# Designing a minibinder for a Bacteroidota cyclic nucleotide-binding domain-containing protein

Target: MSAFDVFSSLSLFRQVTHEDLLSLIPRITLDFCTYAPGERIMDEESEPLGLVYLLEGRVLGRHGDSRLYFGPGDLLTFAGLYGRDKRAYIGLEAIEKTRVLVVDAKSLLFLMQQHSAIMATYLGWLSDAADPVRCLHTLSERQHHVDDRP

Starting 72-residue binder: MARRRARVHVSVPIRLAHGGRIYDFEIRLNTPSEEALEDDLEFALRVIRSHLGDDSEEALERIRRIAREALR

All structures and binding changes here were predicted by a computational model, not measured.

## Round 1: R5K/L29I/G53E

R5K/L29I/G53E likely left complex formation unaffected. These binder positions contributed little before or after: L29 and I29 both only grazed target F32, and neither K5 nor E53 found a steady partner. The starting design remained the current lead.

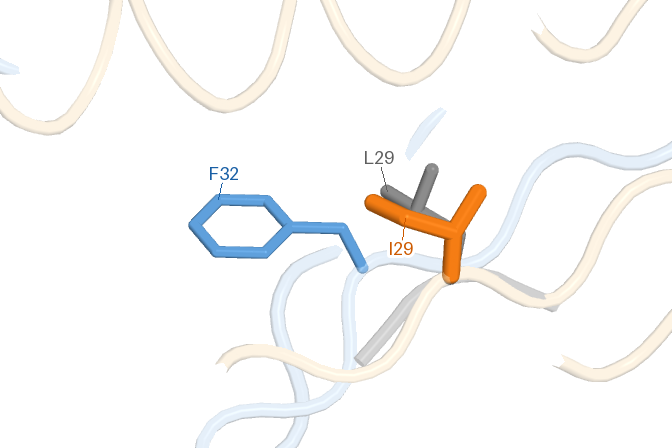
L29I near target F32, with the old side chain gray, the new one orange and target residues blue. Each close-up shows one of several predicted models, with close polar atoms joined by dashes; the discussion ignores those that don't recur across predictions.

## Round 2: Y23R/F43L/V47M

The Y23R/F43L/V47M variant looked like a worse binder in the predictions and was dropped. On the binder's first helix, L43 gave up phenylalanine's packing against target L55 and E56, although M47 reached L55. On the second strand, R23 added a hydrogen bond to target L22's backbone. No single culprit stood out.

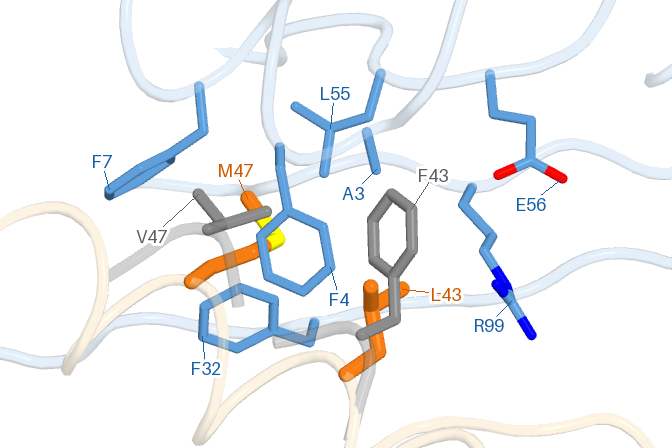
V47M and F43L with target F7, F32, L55 and R99.

## Round 3: L16I/N30S/E61R

The model suggested that L16I/N30S/E61R left affinity where it was, so the current lead stayed. Binder S30 kept asparagine's hydrogen bonds to target F32 and T34, which ran between backbones and needed no particular side chain. I16 and R61 made no lasting contact.

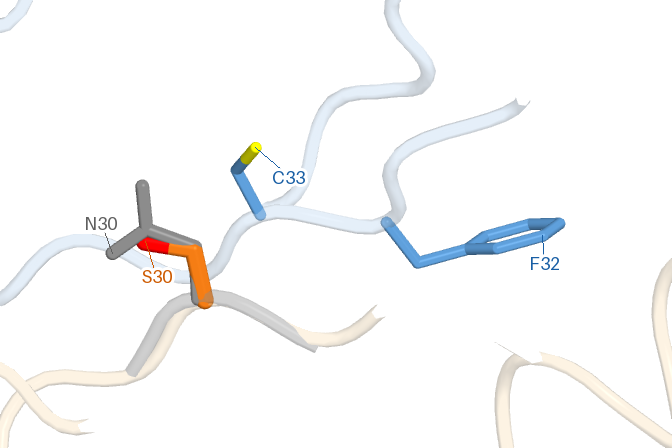
N30S beside target F32 and C33.

## Round 4: R21L/Y23A/F25W

The predicted effect of R21L/Y23A/F25W was to weaken binding, and it was discarded. Binder L21 and W25 packed against target L22, while A23 touched P26 instead. Leucine could not replace R21's salt bridge to target E19, and binder R7 also lost its bridge to E39. Those losses may have outweighed the new packing.

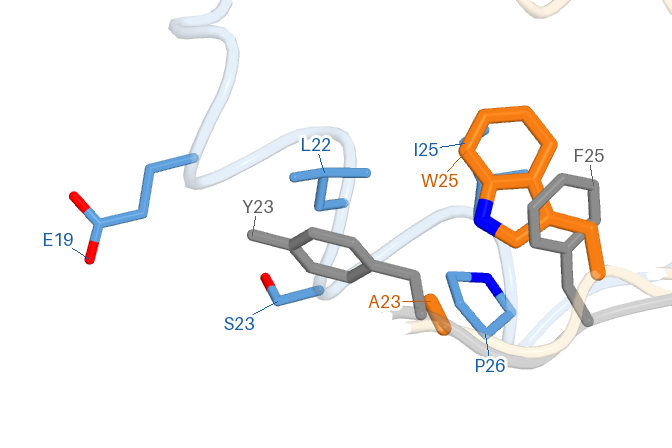
F25W and Y23A with target L22, I25 and P26.

## Round 5: Y23E/P32Y/F43L

Y23E/P32Y/F43L likely made no difference to complex formation and was not kept. Binder E23 still leaned on target L22, and L43 again lost L55 and E56. In a binder loop, Y32 extended proline's contact with target T34 to Y35 and A36, possibly offsetting that loss.

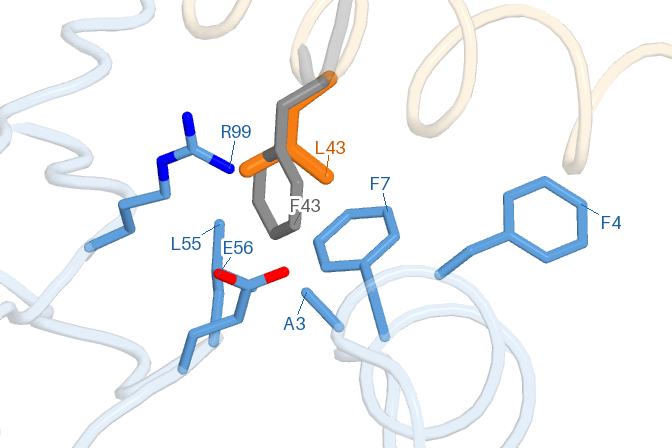
F43L with target A3, L55, E56 and R99.

## Round 6: I27M/R28L/P32H

The I27M/R28L/P32H variant was predicted to bind less well than the current lead, which stayed. Binder M27 still packed on target F32, and H32 reached Y35 and A36. L28 preserved the backbone pairing between binder and target strands but lost arginine's salt bridge to target D31, a plausible cost.

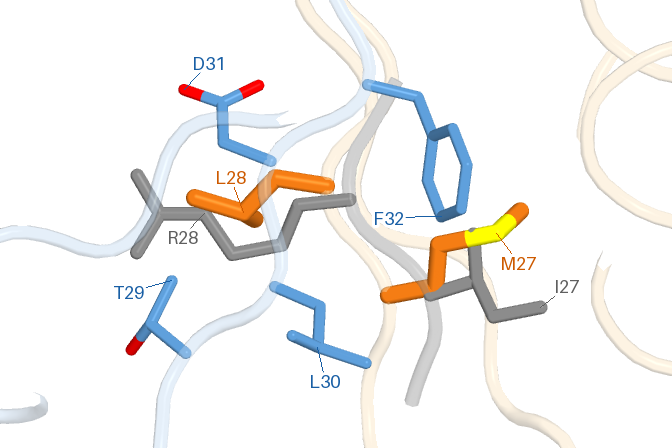
R28L and I27M along target T29, L30, D31 and F32.

## Round 7: Y23H/I27H/D39M

The model suggested that Y23H/I27H/D39M left affinity far lower, and it was rejected. The variant could not be placed reliably, so its contacts were unknown. Binder I27 had rested against target F32, and a polar histidine may have suited that greasy spot poorly, but the other replacements could also have mattered.

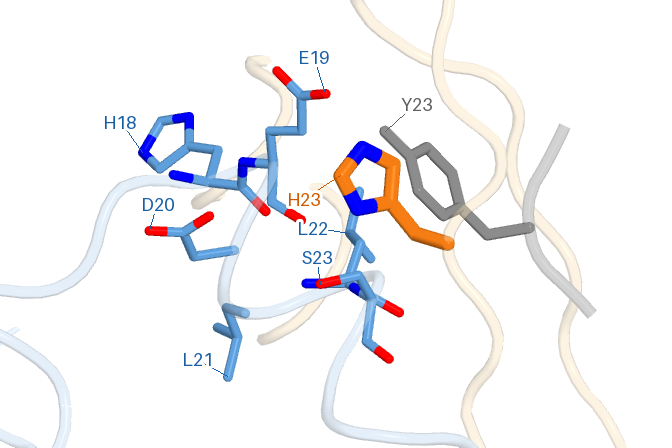
Y23H, laid onto the earlier design's pose, near target E19, L22 and S23.

## Round 8: I27Y/F43H

I27Y/F43H was expected to weaken binding and was set aside. Binder Y27 still met target F32. H43 kept L55 and R99 but lost E56, and binder R46 left target F4. Both replacements brought polar groups to hydrophobic contacts, which may have been unfavorable.

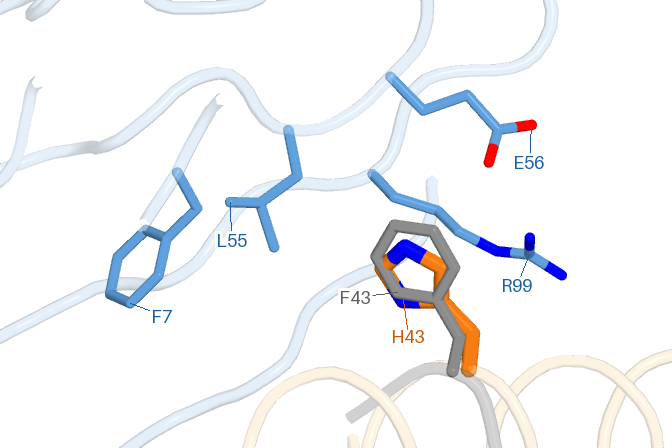
F43H with target L55, E56 and R99.

## Round 9: F25V/F43T

F25V/F43T likely disfavored complex formation, so the current lead held. Both replacements swapped a binder ring for a short branched side chain. V25 kept target I25 but lost P26, and T43 retained only R99. Reduced packing was the simplest explanation.

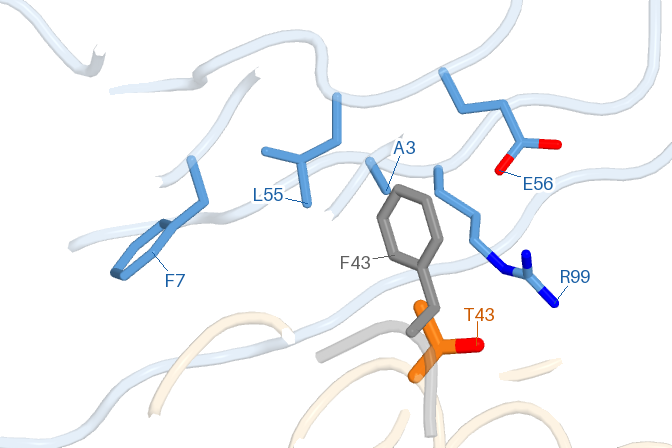
F43T with target L55, E56 and R99.

## Round 10: N30S/D40Q/S50N

The N30S/D40Q/S50N variant looked like a better binder in the model and became the current lead. On the first helix, Q40 traded aspartate's salt bridge with target R99 for a hydrogen bond. Being longer, it also packed on target F32 and bonded to its backbone, while binder D39 took up salt bridges with K97 and R99.

Binder N50 added a hydrogen bond to target S8, and S30 one to D31. N30S had appeared in an earlier neutral set, hinting that the helix replacements mattered more.

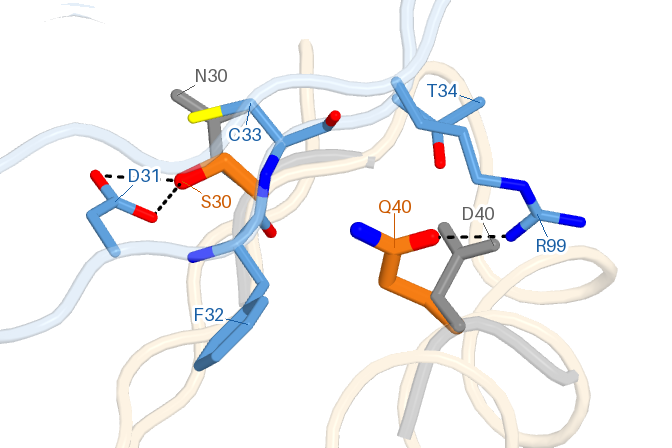
N30S and D40Q with target D31, F32, T34 and R99.

## Round 11: D24N/E26Q/H51F

The model suggested that D24N/E26Q/H51F raised affinity, making it the current lead. Binder H51 had contacted target L10 and F13. F51 instead settled among F7, H18, L21, L22 and I25, a largely hydrophobic patch well suited to a nonpolar ring.

Binder Q26 extended the strand pairing at target L30, and R28 gained a salt bridge to D104, while N24 still only brushed P26. Credit could not be divided among the replacements.

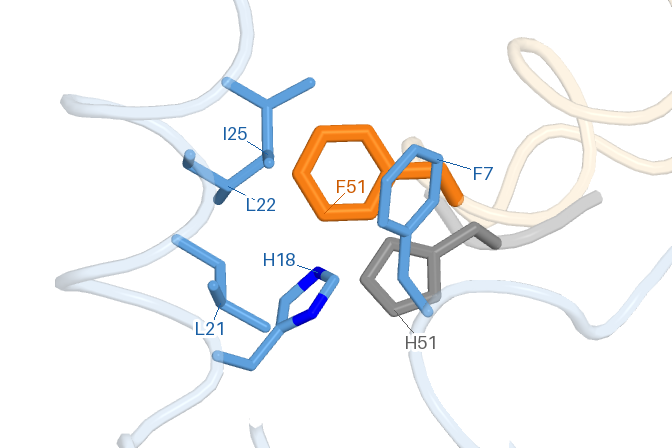
H51F among target F7, H18, L21, L22 and I25, with the old binder laid onto the new pose.

## Round 12: R28L/L29Q

The computed effect of R28L/L29Q was to weaken binding sharply, and it was dropped. Binder L28 lost the salt bridge to target D104 and the backbone bond to L30, while Q29 held no steady contact. The whole binder shifted, suggesting that this stretch of strand helped position it.

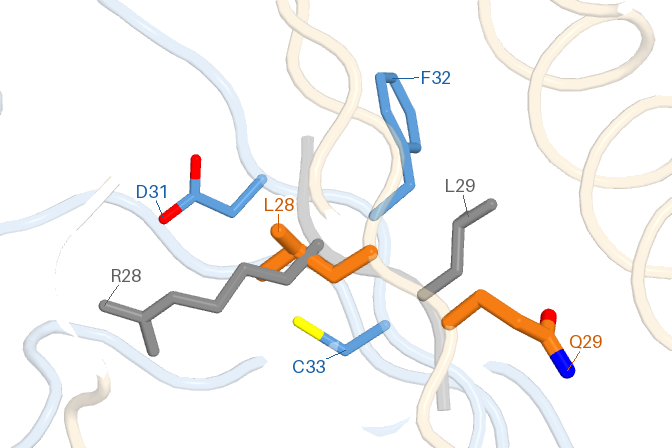
R28L and L29Q near target D31, F32 and C33, with the old binder laid onto the new pose.

## Round 13: F43N/V47M/N50H

F43N/V47M/N50H likely disfavored complex formation and was not kept. Binder F43 had covered target A3, F4, F32, L55 and R99, whereas small, polar N43 hardly reached R99. M47 lost target V6, and H50 exchanged F4 and D5 for S8. The helix probably gave up too much hydrophobic contact.

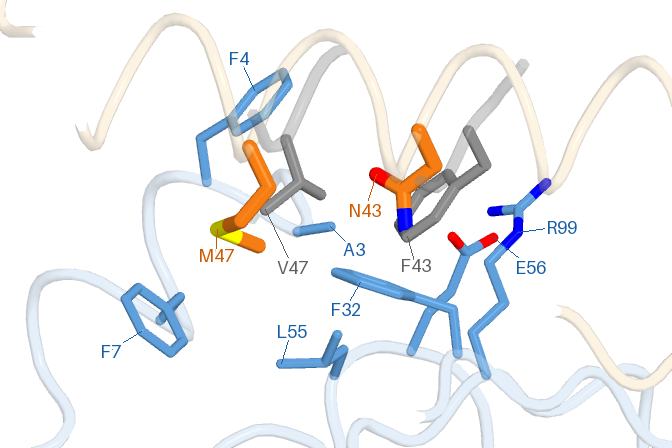
V47M and F43N with target F4, F7, F32, L55 and R99.

## Round 14: Q26D/Q40D/N50S

The Q26D/Q40D/N50S variant looked weaker than the current lead in the predictions and was discarded. Binder D40 regained its salt bridge to target R99 but let go of F32. D26 lost the pairing with target L30, and S50 lost asparagine's hold on F4 and D5. The restored bridge apparently could not compensate.

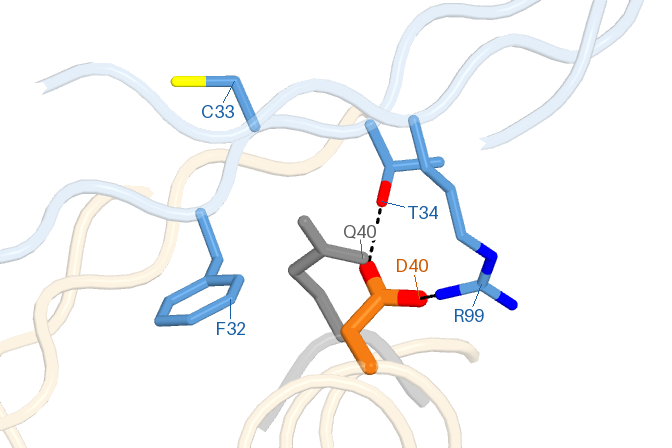
Q40D with target F32, T34 and R99.

## Round 15: I27V/R28M/P32R

The model suggested that I27V/R28M/P32R left affinity much lower, so the current lead stood. Shorter binder V27 lost target L30, and R32 left T34 and A36 for E39. Uncharged M28 kept the backbone pairing but lost the bridge to target D104, again suggesting that pairing alone was not enough.

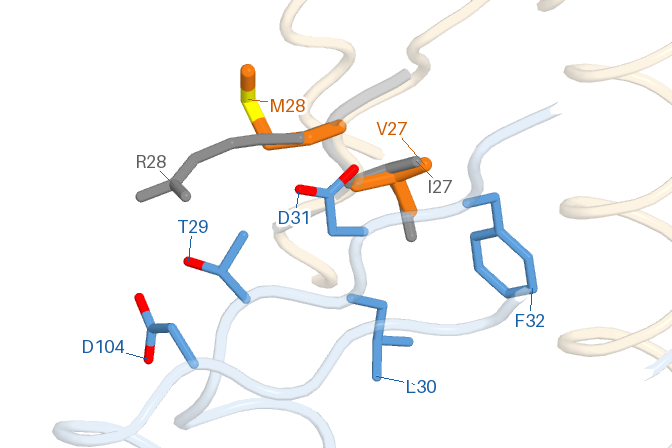
R28M and I27V with target L30, D31, F32 and D104.

## Round 16: R21Q/P32M/F51V

R21Q/P32M/F51V was predicted to weaken binding greatly and was rejected. Of the target patch that binder F51 had filled, V51 packed only on L21, so being hydrophobic seemed insufficient without bulk. Q21 also lost the salt bridge to target E19, and M32 moved off T34 and A36.

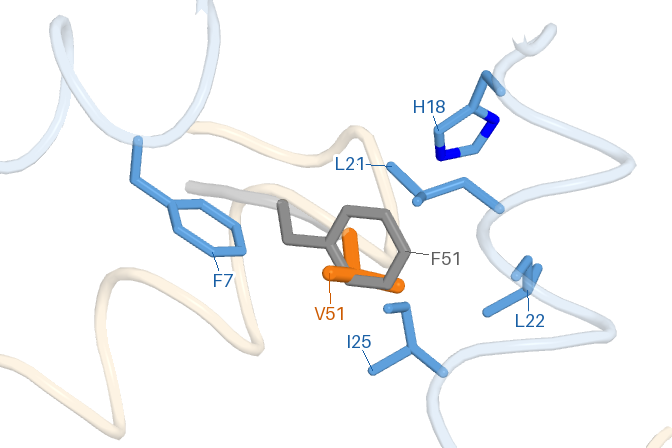
F51V with target F7, H18, L21, L22 and I25.

## Round 17: R5G/I66R

R5G/I66R likely favored complex formation, and it became the current lead. Neither binder position, in a loop and the second helix respectively, steadily touched the target before or after. Binder Q40 merely switched from hydrogen bonding to packing at target T34. The contacts did not explain the gain.

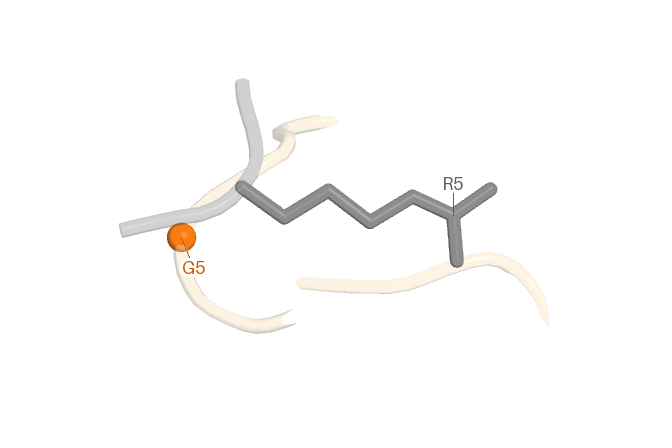
R5G, with no target residue close enough to be drawn.

## Round 18: F25N/R28K/Q40D

The F25N/R28K/Q40D variant looked like a far worse binder in the model and was dropped. Despite its positive charge, binder K28 formed neither of arginine's bridges to target D31 and D104, perhaps for lack of the broad guanidinium group. N25 swapped packing on target P26 for hydrogen bonds to the target backbone, and D40 again lost F32.

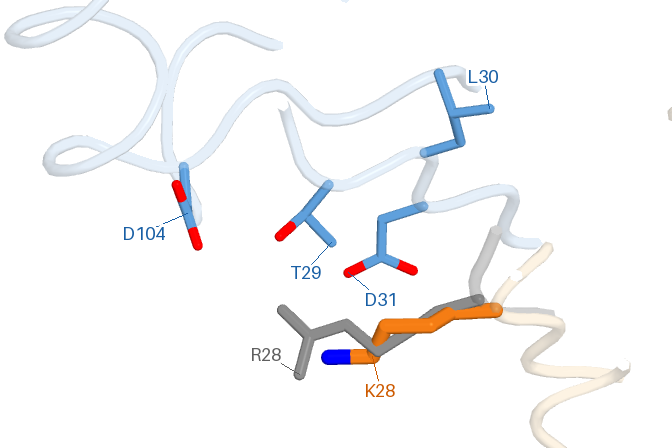
R28K with target T29, L30, D31 and D104.

## Round 19: F43M/F51T

The model suggested that F43M/F51T cut affinity substantially, leaving the current lead in place. Binder M43 kept most of phenylalanine's partners, losing target F4. T51 packed only on F7, abandoning L21, L22 and I25. That emptied patch was probably the larger cost.

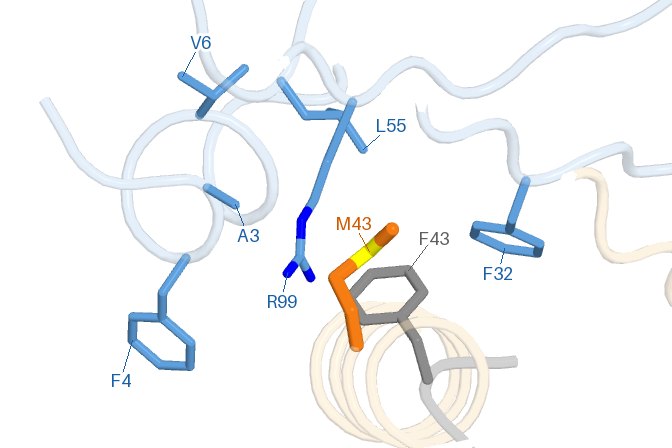
F43M with target F4, F32, L55 and R99.

## What the predictions favor

The best design came from round 17 and carried R5G/D24N/E26Q/N30S/D40Q/S50N/H51F/I66R. It was predicted to bind far better than the start, with a confidently modelled interface.

Final binder: MARRGARVHVSVPIRLAHGGRIYNFQIRLSTPSEEALEDQLEFALRVIRNFLGDDSEEALERIRRRAREALR

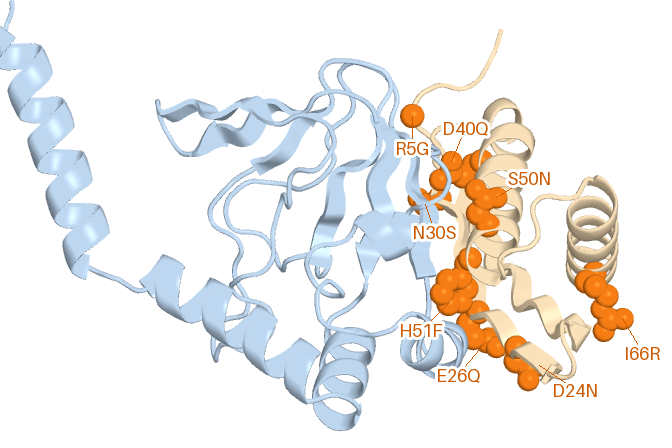
The final complex, with the target pale blue, the binder pale orange and side chains that differ from the start as orange spheres.

The predictions favored a binder strand pairing through Q26, R28 and S30 with the target's backbone at L30, F32 and T34. Along it, they preferred arginine at 28 for target D31 and D104, isoleucine at 27 against L30 and F32, and phenylalanine at 25 on P26. Binder R7, R21 and D39 supplied further salt bridges.

On the binder helix, they favored phenylalanine at 51 for the patch around target L21 and L22, and F43 with V47 against target F4 and F32. Glutamine at 40 and asparagine at 50 combined packing with hydrogen bonds.

The changes to avoid were replacing R28, even with lysine, shrinking F51, and putting small or polar residues at 25, 27 or 43. Because replacements always came in groups, these preferences remain inferences about individual positions.